# Fitting a minibinder to a DUF3791 protein

A tyrosine stands out on one helical face of this bacterial DUF3791 domain-containing protein, offering both an aromatic ring to lean on and a hydroxyl for hydrogen bonding. Hydrophobic side chains lie beside it, with charged ones around them. This is the site addressed by a 79-residue minibinder. All structures here are computed, and so is every verdict on whether a change helps, harms or maintains binding; nothing is measured.

Target sequence: MKYNVRDILEYIIALVNEFAKKFNLTDVQAYRYIRIHKGVTFIEENYGIIHTLDFDEAVNSVAMFCRRVGGAL

Starting binder: MNEVEKVKEELNDDVMREKKSIASKVVKEAIAKGYDEEEIEEYAMKKLKSKLKKYNLSEPELREILLMALVDIKFLKNQ

Modelled complex:
């Protein structure tokens, strides 16, 4: 079963906003960081699991992935 | 410049940049035509299949490229 692009898009928007709040960034800064460290692909590929988590848990998962890829946050 | 911006400057762009640039242009064309969200997806998928034909991409691969372009447009107005 394929995922609805619009549902994933809305989820990514919300998750980036929450990431920005946690790390005290603007939305643009958070998005650029996540994108550079392949976090958008990570969210899309793991959407089935990630979207069932609380936002705090989801943000932590994205942050951990981005650090593993080389991010400083 | 903050740490996020510094990290961006240190990383190489990946091969996806060209495909995503094409997708962004196609989505902006659909928006200019006044299409709603469903029409934008239909229009963009058809155009991307044609414009990226040489890459022989699957439907899921095309949808991923489209998604990345839509997210870019949401957050980065000058993409």
């Amino acid at each position: 079963m394929k995922y609805n692009v619009r549902d994933i898009l809305e989820y990514i928007i919300a998750l980036v906003n929450e990431f920005a709040k946690k790390f005290n960034l603007t939305d643009v800064q958070a998005y650029r960081y996540i994108r550079i460290h392949k976090g958008v692909t990570f969210i899309e590929e793991n959407y089935g699991i990630i979207h069932t988590l609380d936002f705090d848990e989801a943000v932590n998962s994205v942050a951990m992935f981005c650090r593993r890829v080389g991010g400083a946050l | 410049m903050n740490e996020v911006e510094k990290v961006k400057e240190e990383l190489n762009d990946d091969v996806m940049r060209e495909k995503k640039s094409i997708a962004s242009k196609v989505v902006k064309e659909a928006i200019a035509k006044g299409y709603d969200e469903e029409e934008i997806e239909e229009y963009a998928m058809k155009k991307l299949k044609s414009k990226l034909k040489k890459y022989n991409l699957s439907e899921p691969e095309l949808r991923e490229i489209l998604l990345m372009a839509l997210v870019d447009i949401k957050f980065l107005k000058n993409q």

The binder's third helix makes most of the initial contacts. Its Leu67, Leu70, Val71 and Phe75 cover a hydrophobic strip that includes the target's Leu9, Ile12, Ile13 and that tyrosine, Tyr31. Each variant is made from, and compared with, the best design so far, called the working design.

## D72P

What happens when proline replaces the binder's Asp72 in the third helix? D72P is predicted to destabilize the complex greatly.

Asp72 lies against the target's Tyr31, hydrogen-bonds to it and forms a salt bridge with target Arg35. The variant cannot be placed reliably on the target. Proline can supply neither polar bond and tends to break helices, so either effect could be responsible. The starting design stays.

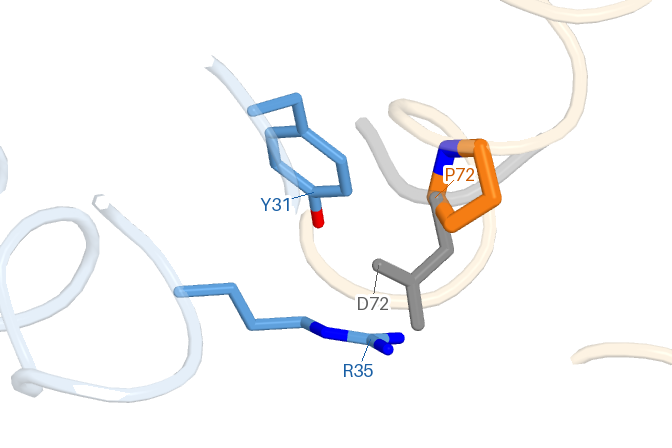
D72P laid onto the earlier pose, with the old side chain gray, the new one orange and the target's Tyr31 and Arg35 blue. Only one of the repeated predictions is pictured each time, with dashes for its possible hydrogen bonds; the text counts only contacts that most of the models share.

## E37V/M68N

How does the binder fare with valine at 37, in its second helix, and asparagine at 68, in its third? E37V/M68N is predicted to stabilize the complex and becomes the working design.

Glu37 touches the target's Arg6, whereas Val37 also reaches its Leu9. Position 68 shifts from target Thr41 to Arg35. Elsewhere, binder Glu38 meets Arg6, and binder Leu67 leaves target Val5. Better cover for Leu9 and a polar neighbor for Arg35 are both plausible benefits, but their contributions cannot be separated.

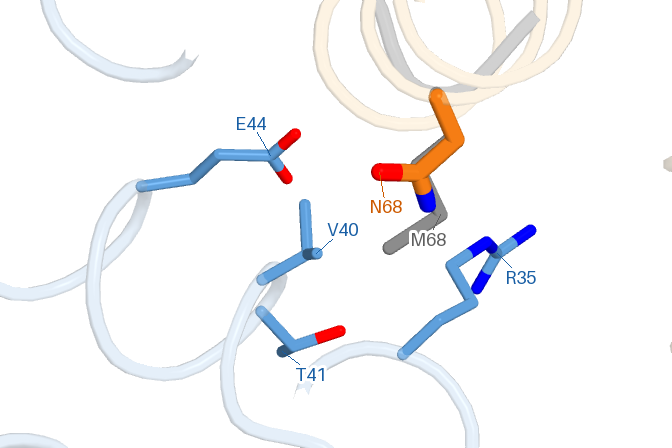
M68N beside the target's Arg35, Val40, Thr41 and Glu44.

## L66R/V71R

What do arginines do at binder positions 66 and 71? The prediction for L66R/V71R is a much less stable complex, and the variant is dropped.

Leu66 has no consistent partner, but Val71 rests on the target's Ile12 and Tyr31. No dependable binding arrangement emerges afterward. Forcing a long, charged side chain onto that hydrophobic surface is a likely cost, though Arg66 may also disturb the binder's fold.

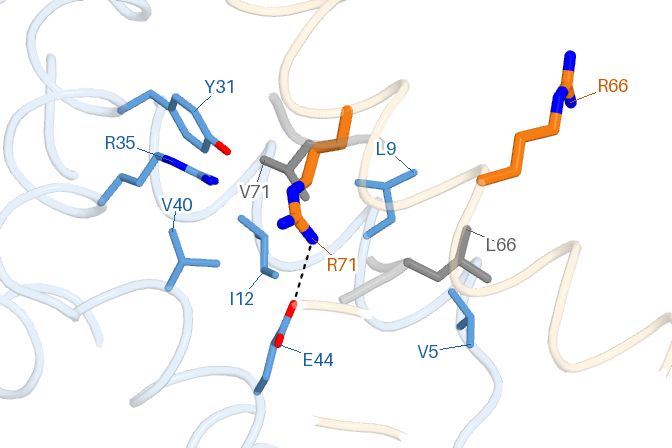
L66R/V71R with target residues including Val5, Leu9, Ile12 and Tyr31.

## E64S

What follows if Glu64, in the binder's third helix, shrinks to serine? E64S is predicted to stabilize the complex, so it is carried forward.

The glutamate hydrogen-bonds to target Thr41 but sits near the target's Glu44 and Glu45, which share its negative charge. Serine hydrogen-bonds to Glu44 instead. The benefit probably comes from removing repulsion while still offering this acidic patch a polar partner.

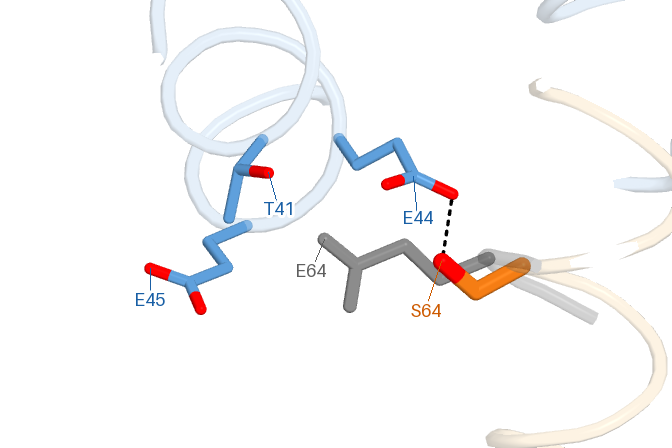
E64S near the target's Thr41, Glu44 and Glu45.

## E38D/V71L

Suppose the binder's acid at 38 gets shorter and its hydrophobic residue at 71 longer: what then? E38D/V71L joins the working design, with a predicted gain in the stability of the complex.

Asp38 preserves the glutamate's salt bridge to target Arg6. Leu71 keeps valine's contacts with the target's Ile12 and Tyr31 and extends to its Leu9 and Val40. Binder Val37 and Arg63 pick up target Leu9 and Val5 respectively, while binder Leu67 gives up Ile12. Leucine seems to fill the space more fully, although Asp38 may share the credit.

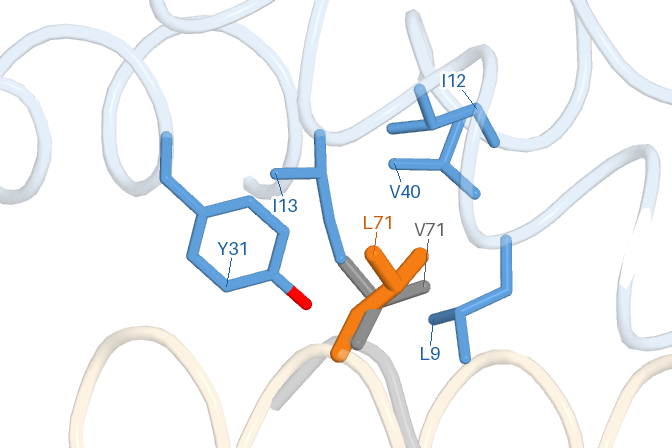
V71L among the target's Leu9, Ile12, Ile13, Tyr31 and Val40.

## L70R/D72W

How about arginine at binder position 70 and tryptophan at 72? L70R/D72W is predicted to destabilize the complex severely and is set aside.

Arg70 still touches target Leu9, but brings a charge where leucine offers a hydrophobic match. Trp72 lies against target Tyr31 with a hydrogen bond involving the backbone, and the salt bridge to target Arg35 disappears. So does the hydrogen bond that binder Asn68 makes to Arg35 in the working design. Both the misplaced charge and the lost polar bonds may contribute.

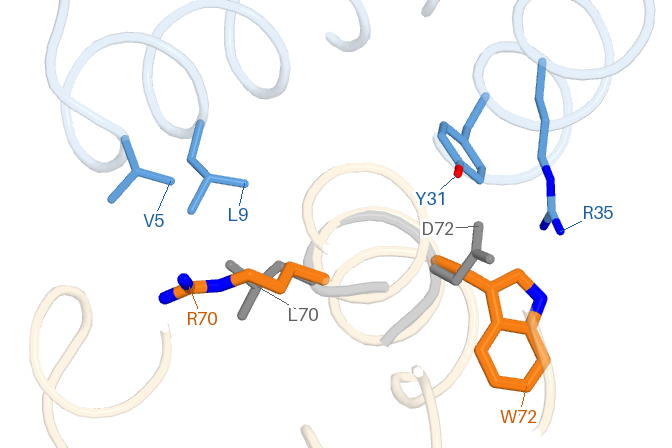
L70R/D72W with the target's Val5, Leu9, Tyr31 and Arg35.

## E5T

What does threonine do in place of Glu5, in the binder's first helix? E5T leaves the predicted stability about the same and is not adopted.

Neither side chain has a lasting contact with the target, which fits the result. Binder Asn68 loses its hydrogen bond to target Arg35, suggesting that this bond is dispensable.

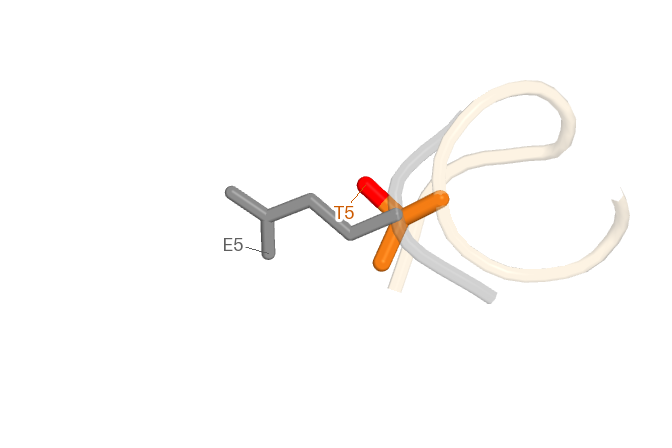
E5T, with no target residue near enough to draw.

## V37I/N68F

How does the complex respond to isoleucine at binder position 37 and phenylalanine at 68? V37I/N68F is predicted neither to stabilize nor to destabilize it appreciably, so the working design stands.

Ile37 meets the target's Arg6 and Leu9 just as valine does. Phe68 stays against target Arg35 without the hydrogen bond and reaches target Val40, which binder Leu71 releases. Binder Leu66 and Leu67 settle onto target Val5. These gains and losses may cancel.

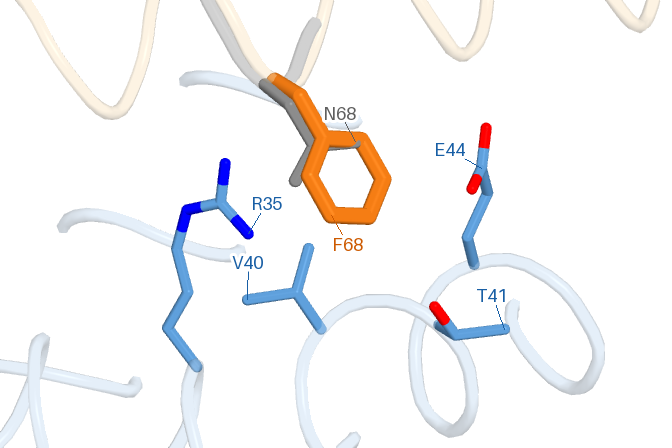
N68F beside the target's Arg35, Val40, Thr41 and Glu44.

## N68Q/K74F

What comes of glutamine at 68 and phenylalanine at 74 on the binder? The modelled complex is about as stable with N68Q/K74F as without, and neither change is kept.

Gln68 retains the hydrogen bond to target Arg35 and also touches target Val40. Phe74 rests on target Ile13, as lysine does, while binder Leu70 loses target Leu9. Lysine's hydrocarbon stem may already provide what Ile13 can use.

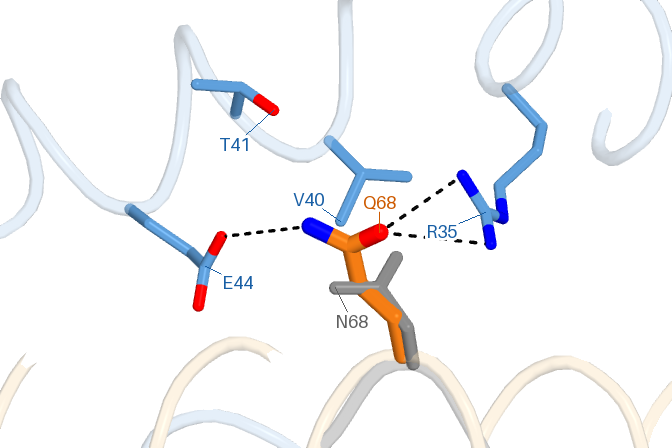
N68Q with the target's Arg35, Val40, Thr41 and Glu44.

## R63M/D72A

What if the binder's Arg63 becomes methionine and its Asp72 alanine? A large destabilization is predicted for R63M/D72A, and the variant is discarded.

Beforehand, Arg63 touches target Val5, and Asp72 bonds with the target's Tyr31 and Arg35. Afterward, the binder's placement is too uncertain to read contacts. Alanine suits helices, so lost polar bonds are a likelier cause here than a broken helix, though Met63 cannot be ruled out.

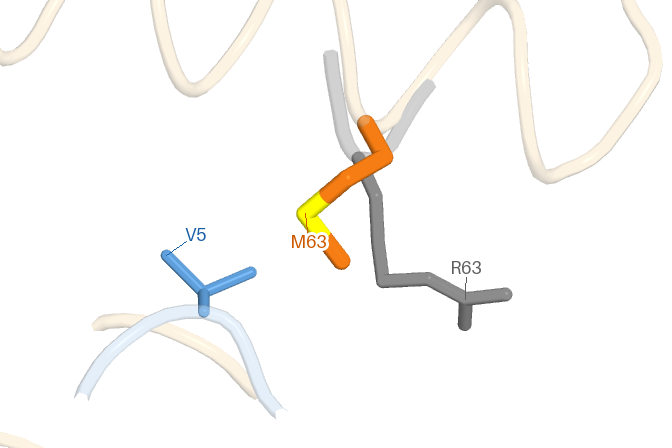
R63M laid onto the earlier pose, next to the target's Val5.

## L66F

What does an aromatic ring do at binder position 66? L66F is predicted to destabilize the complex, and leucine stays.

Leu66 only grazes target Val5, while Phe66 sits against it. Binder Leu67 also gains Val5, and binder Asn68 bonds to target Glu44. However, binder Val37 loses target Leu9, and binder Leu71 loses target Val40. The ring may gain its contact by shifting the fit elsewhere.

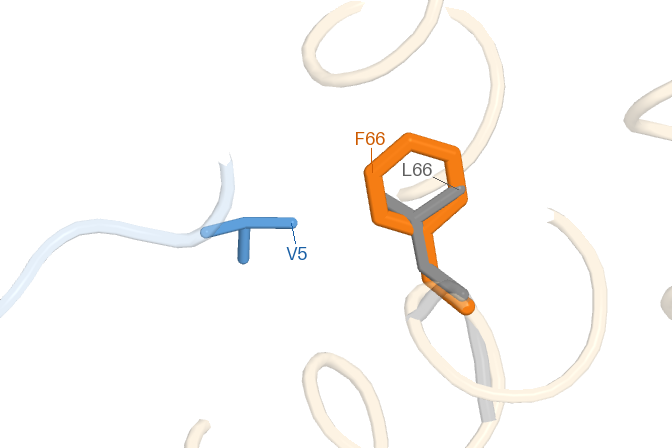
L66F beside the target's Val5.

## V37H/F75Y

How do histidine at 37 and tyrosine at 75 suit the binder? With V37H/F75Y the complex is predicted to lose stability, so both changes are left behind.

His37 keeps target Arg6 but loses Leu9. Phe75 spans the target's Ile13, Val16, Asp27 and Tyr31, and Tyr75 keeps all but Ile13. Binder Leu66 and Leu67 gain target Val5. Each change adds polarity and gives up a hydrophobic contact, so either could explain the decline.

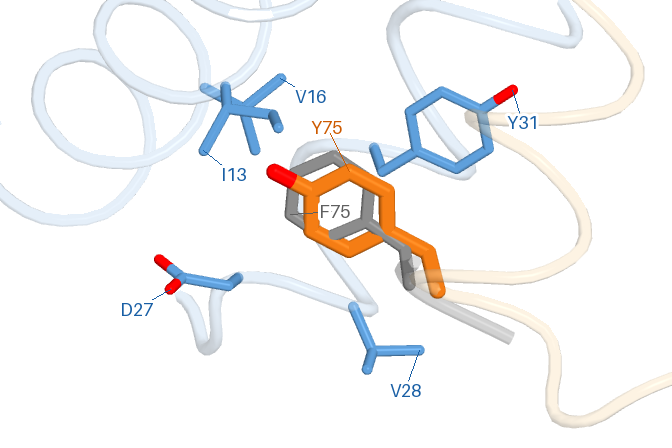
F75Y among the target's Ile13, Val16, Asp27, Val28 and Tyr31.

## N68E/F75V

What is the effect of glutamate at binder position 68 with valine at 75? N68E/F75V is predicted to destabilize the complex and goes no further.

Glu68 trades the hydrogen bond to target Arg35 for a salt bridge, but approaches the like-charged target Glu44. Val75 reaches only target Tyr31, abandoning Ile13, Val16 and Asp27, while binder Lys74 gains target Leu9. Lost packing, repulsion or both apparently outweigh the additions.

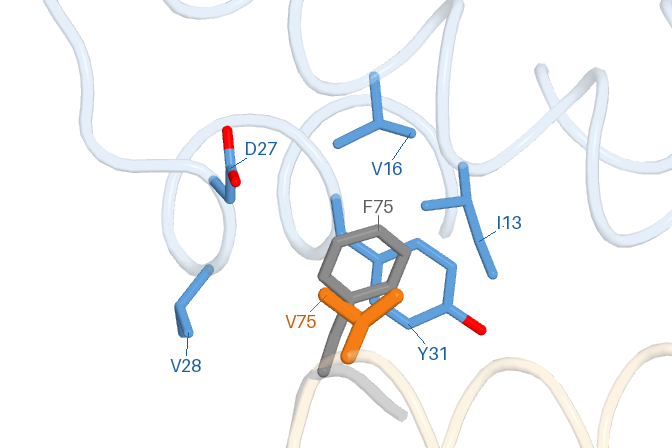
F75V with the target's Ile13, Val16, Asp27, Val28 and Tyr31.

## R63K

What happens when lysine replaces the binder's Arg63? R63K has little effect on predicted stability, and arginine is retained.

Both long, positive side chains lie against target Val5. Lysine also reaches target Met1, and binder Asn68 gains a hydrogen bond to target Glu44. These peripheral contacts seem to add little.

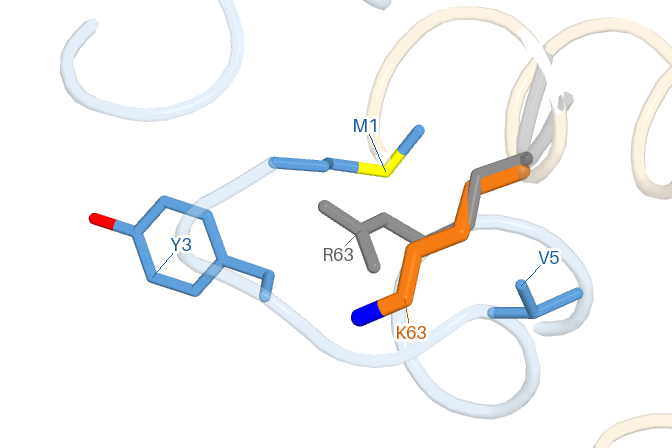
R63K near the target's Met1, Tyr3 and Val5.

## R63K/K77L

And if that lysine comes with leucine at 77, in the binder's terminal loop? R63K/K77L is predicted to leave the complex about as stable, so the working design is unchanged.

Lys63 again touches the target's Met1 and Val5, while neither residue at 77 engages the target consistently. Binder Asn68 turns from target Arg35 to Glu44, binder Leu67 gains Val5, and binder Leu71 loses target Val40. The rearrangement appears to be an even trade.

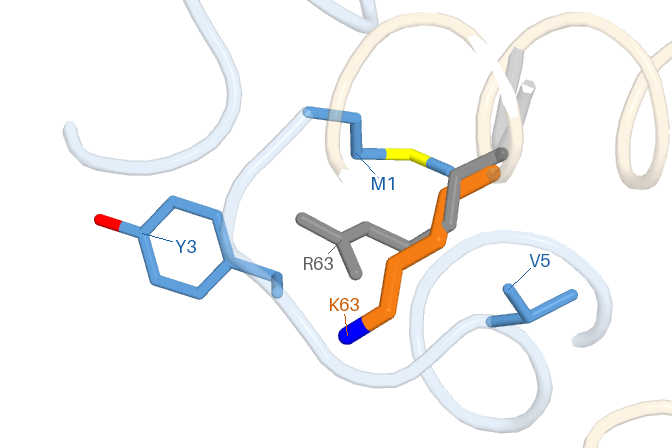
R63K in the paired variant, with the target's Met1, Tyr3 and Val5.

## L67Y/F75W

What do tyrosine at 67 and tryptophan at 75 do to the binder's fit? L67Y/F75W is predicted to destabilize the complex sharply and is not kept.

The binder adopts a different pose. Where Leu67 contacts the target's Ile8, Leu9 and Glu44, Tyr67 lands on its Tyr31 and Arg32. Trp75 loses phenylalanine's partners and finds no lasting replacement. The larger rings probably cannot fit the original arrangement, though which matters more is unresolved.

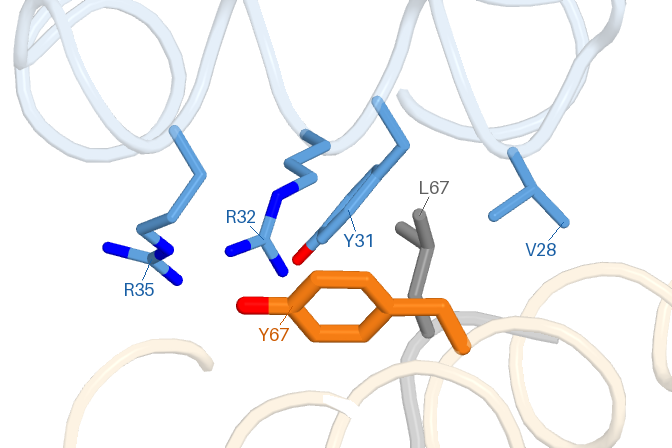
L67Y, with the old binder laid onto the new pose, near the target's Val28, Tyr31, Arg32 and Arg35.

## E37V/E38D/E64S/M68N/V71L

The best design overall carries these five changes. Its complex is predicted to be far more stable than the starting one, and its interface is modelled with confidence.

Final binder: MNEVEKVKEELNDDVMREKKSIASKVVKEAIAKGYDVDEIEEYAMKKLKSKLKKYNLSEPELRSILLNALLDIKFLKNQ

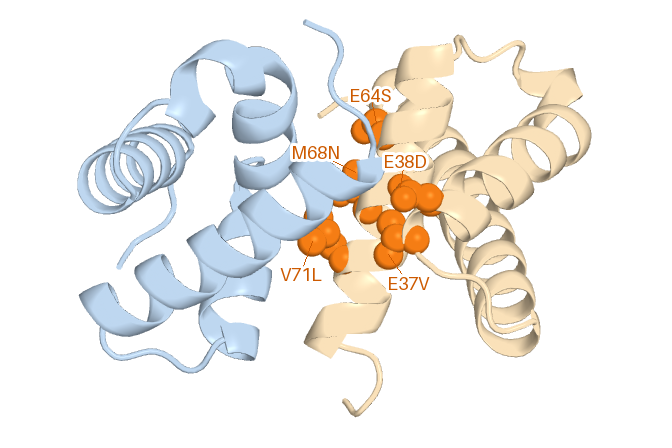
The whole final complex, with the target pale blue, the binder pale orange and side chains that differ from the start as orange spheres.

So what does this target want from a binder? The predictions favor a helix with closely fitted hydrophobic side chains. Binder leucines at 67, 70 and 71 together cover the target's Ile8, Leu9, Ile12 and Val40, while binder Phe75 spans target Ile13, Val16 and Tyr31. Beside them, binder Asp72 ties Tyr31 to target Arg35, and every variant that replaces it is predicted to be far less stable.

At the edges, the favored design places a small, neutral hydrogen-bonding residue at 64 by target Glu44, a branched hydrophobic residue at 37 by target Leu9, and an acid at 38 by target Arg6. Binder positions 63, 68 and 74 appear more permissive, accepting lysine at 63 and, in paired changes, glutamine or phenylalanine at 68 and phenylalanine at 74.

The predictions argue against proline at 72 and phenylalanine at 66, and against acids facing the target's Glu44 and Glu45. Paired changes also caution against arginine on the hydrophobic strip, a bulky ring at 67, and anything smaller, larger or more polar than phenylalanine at 75.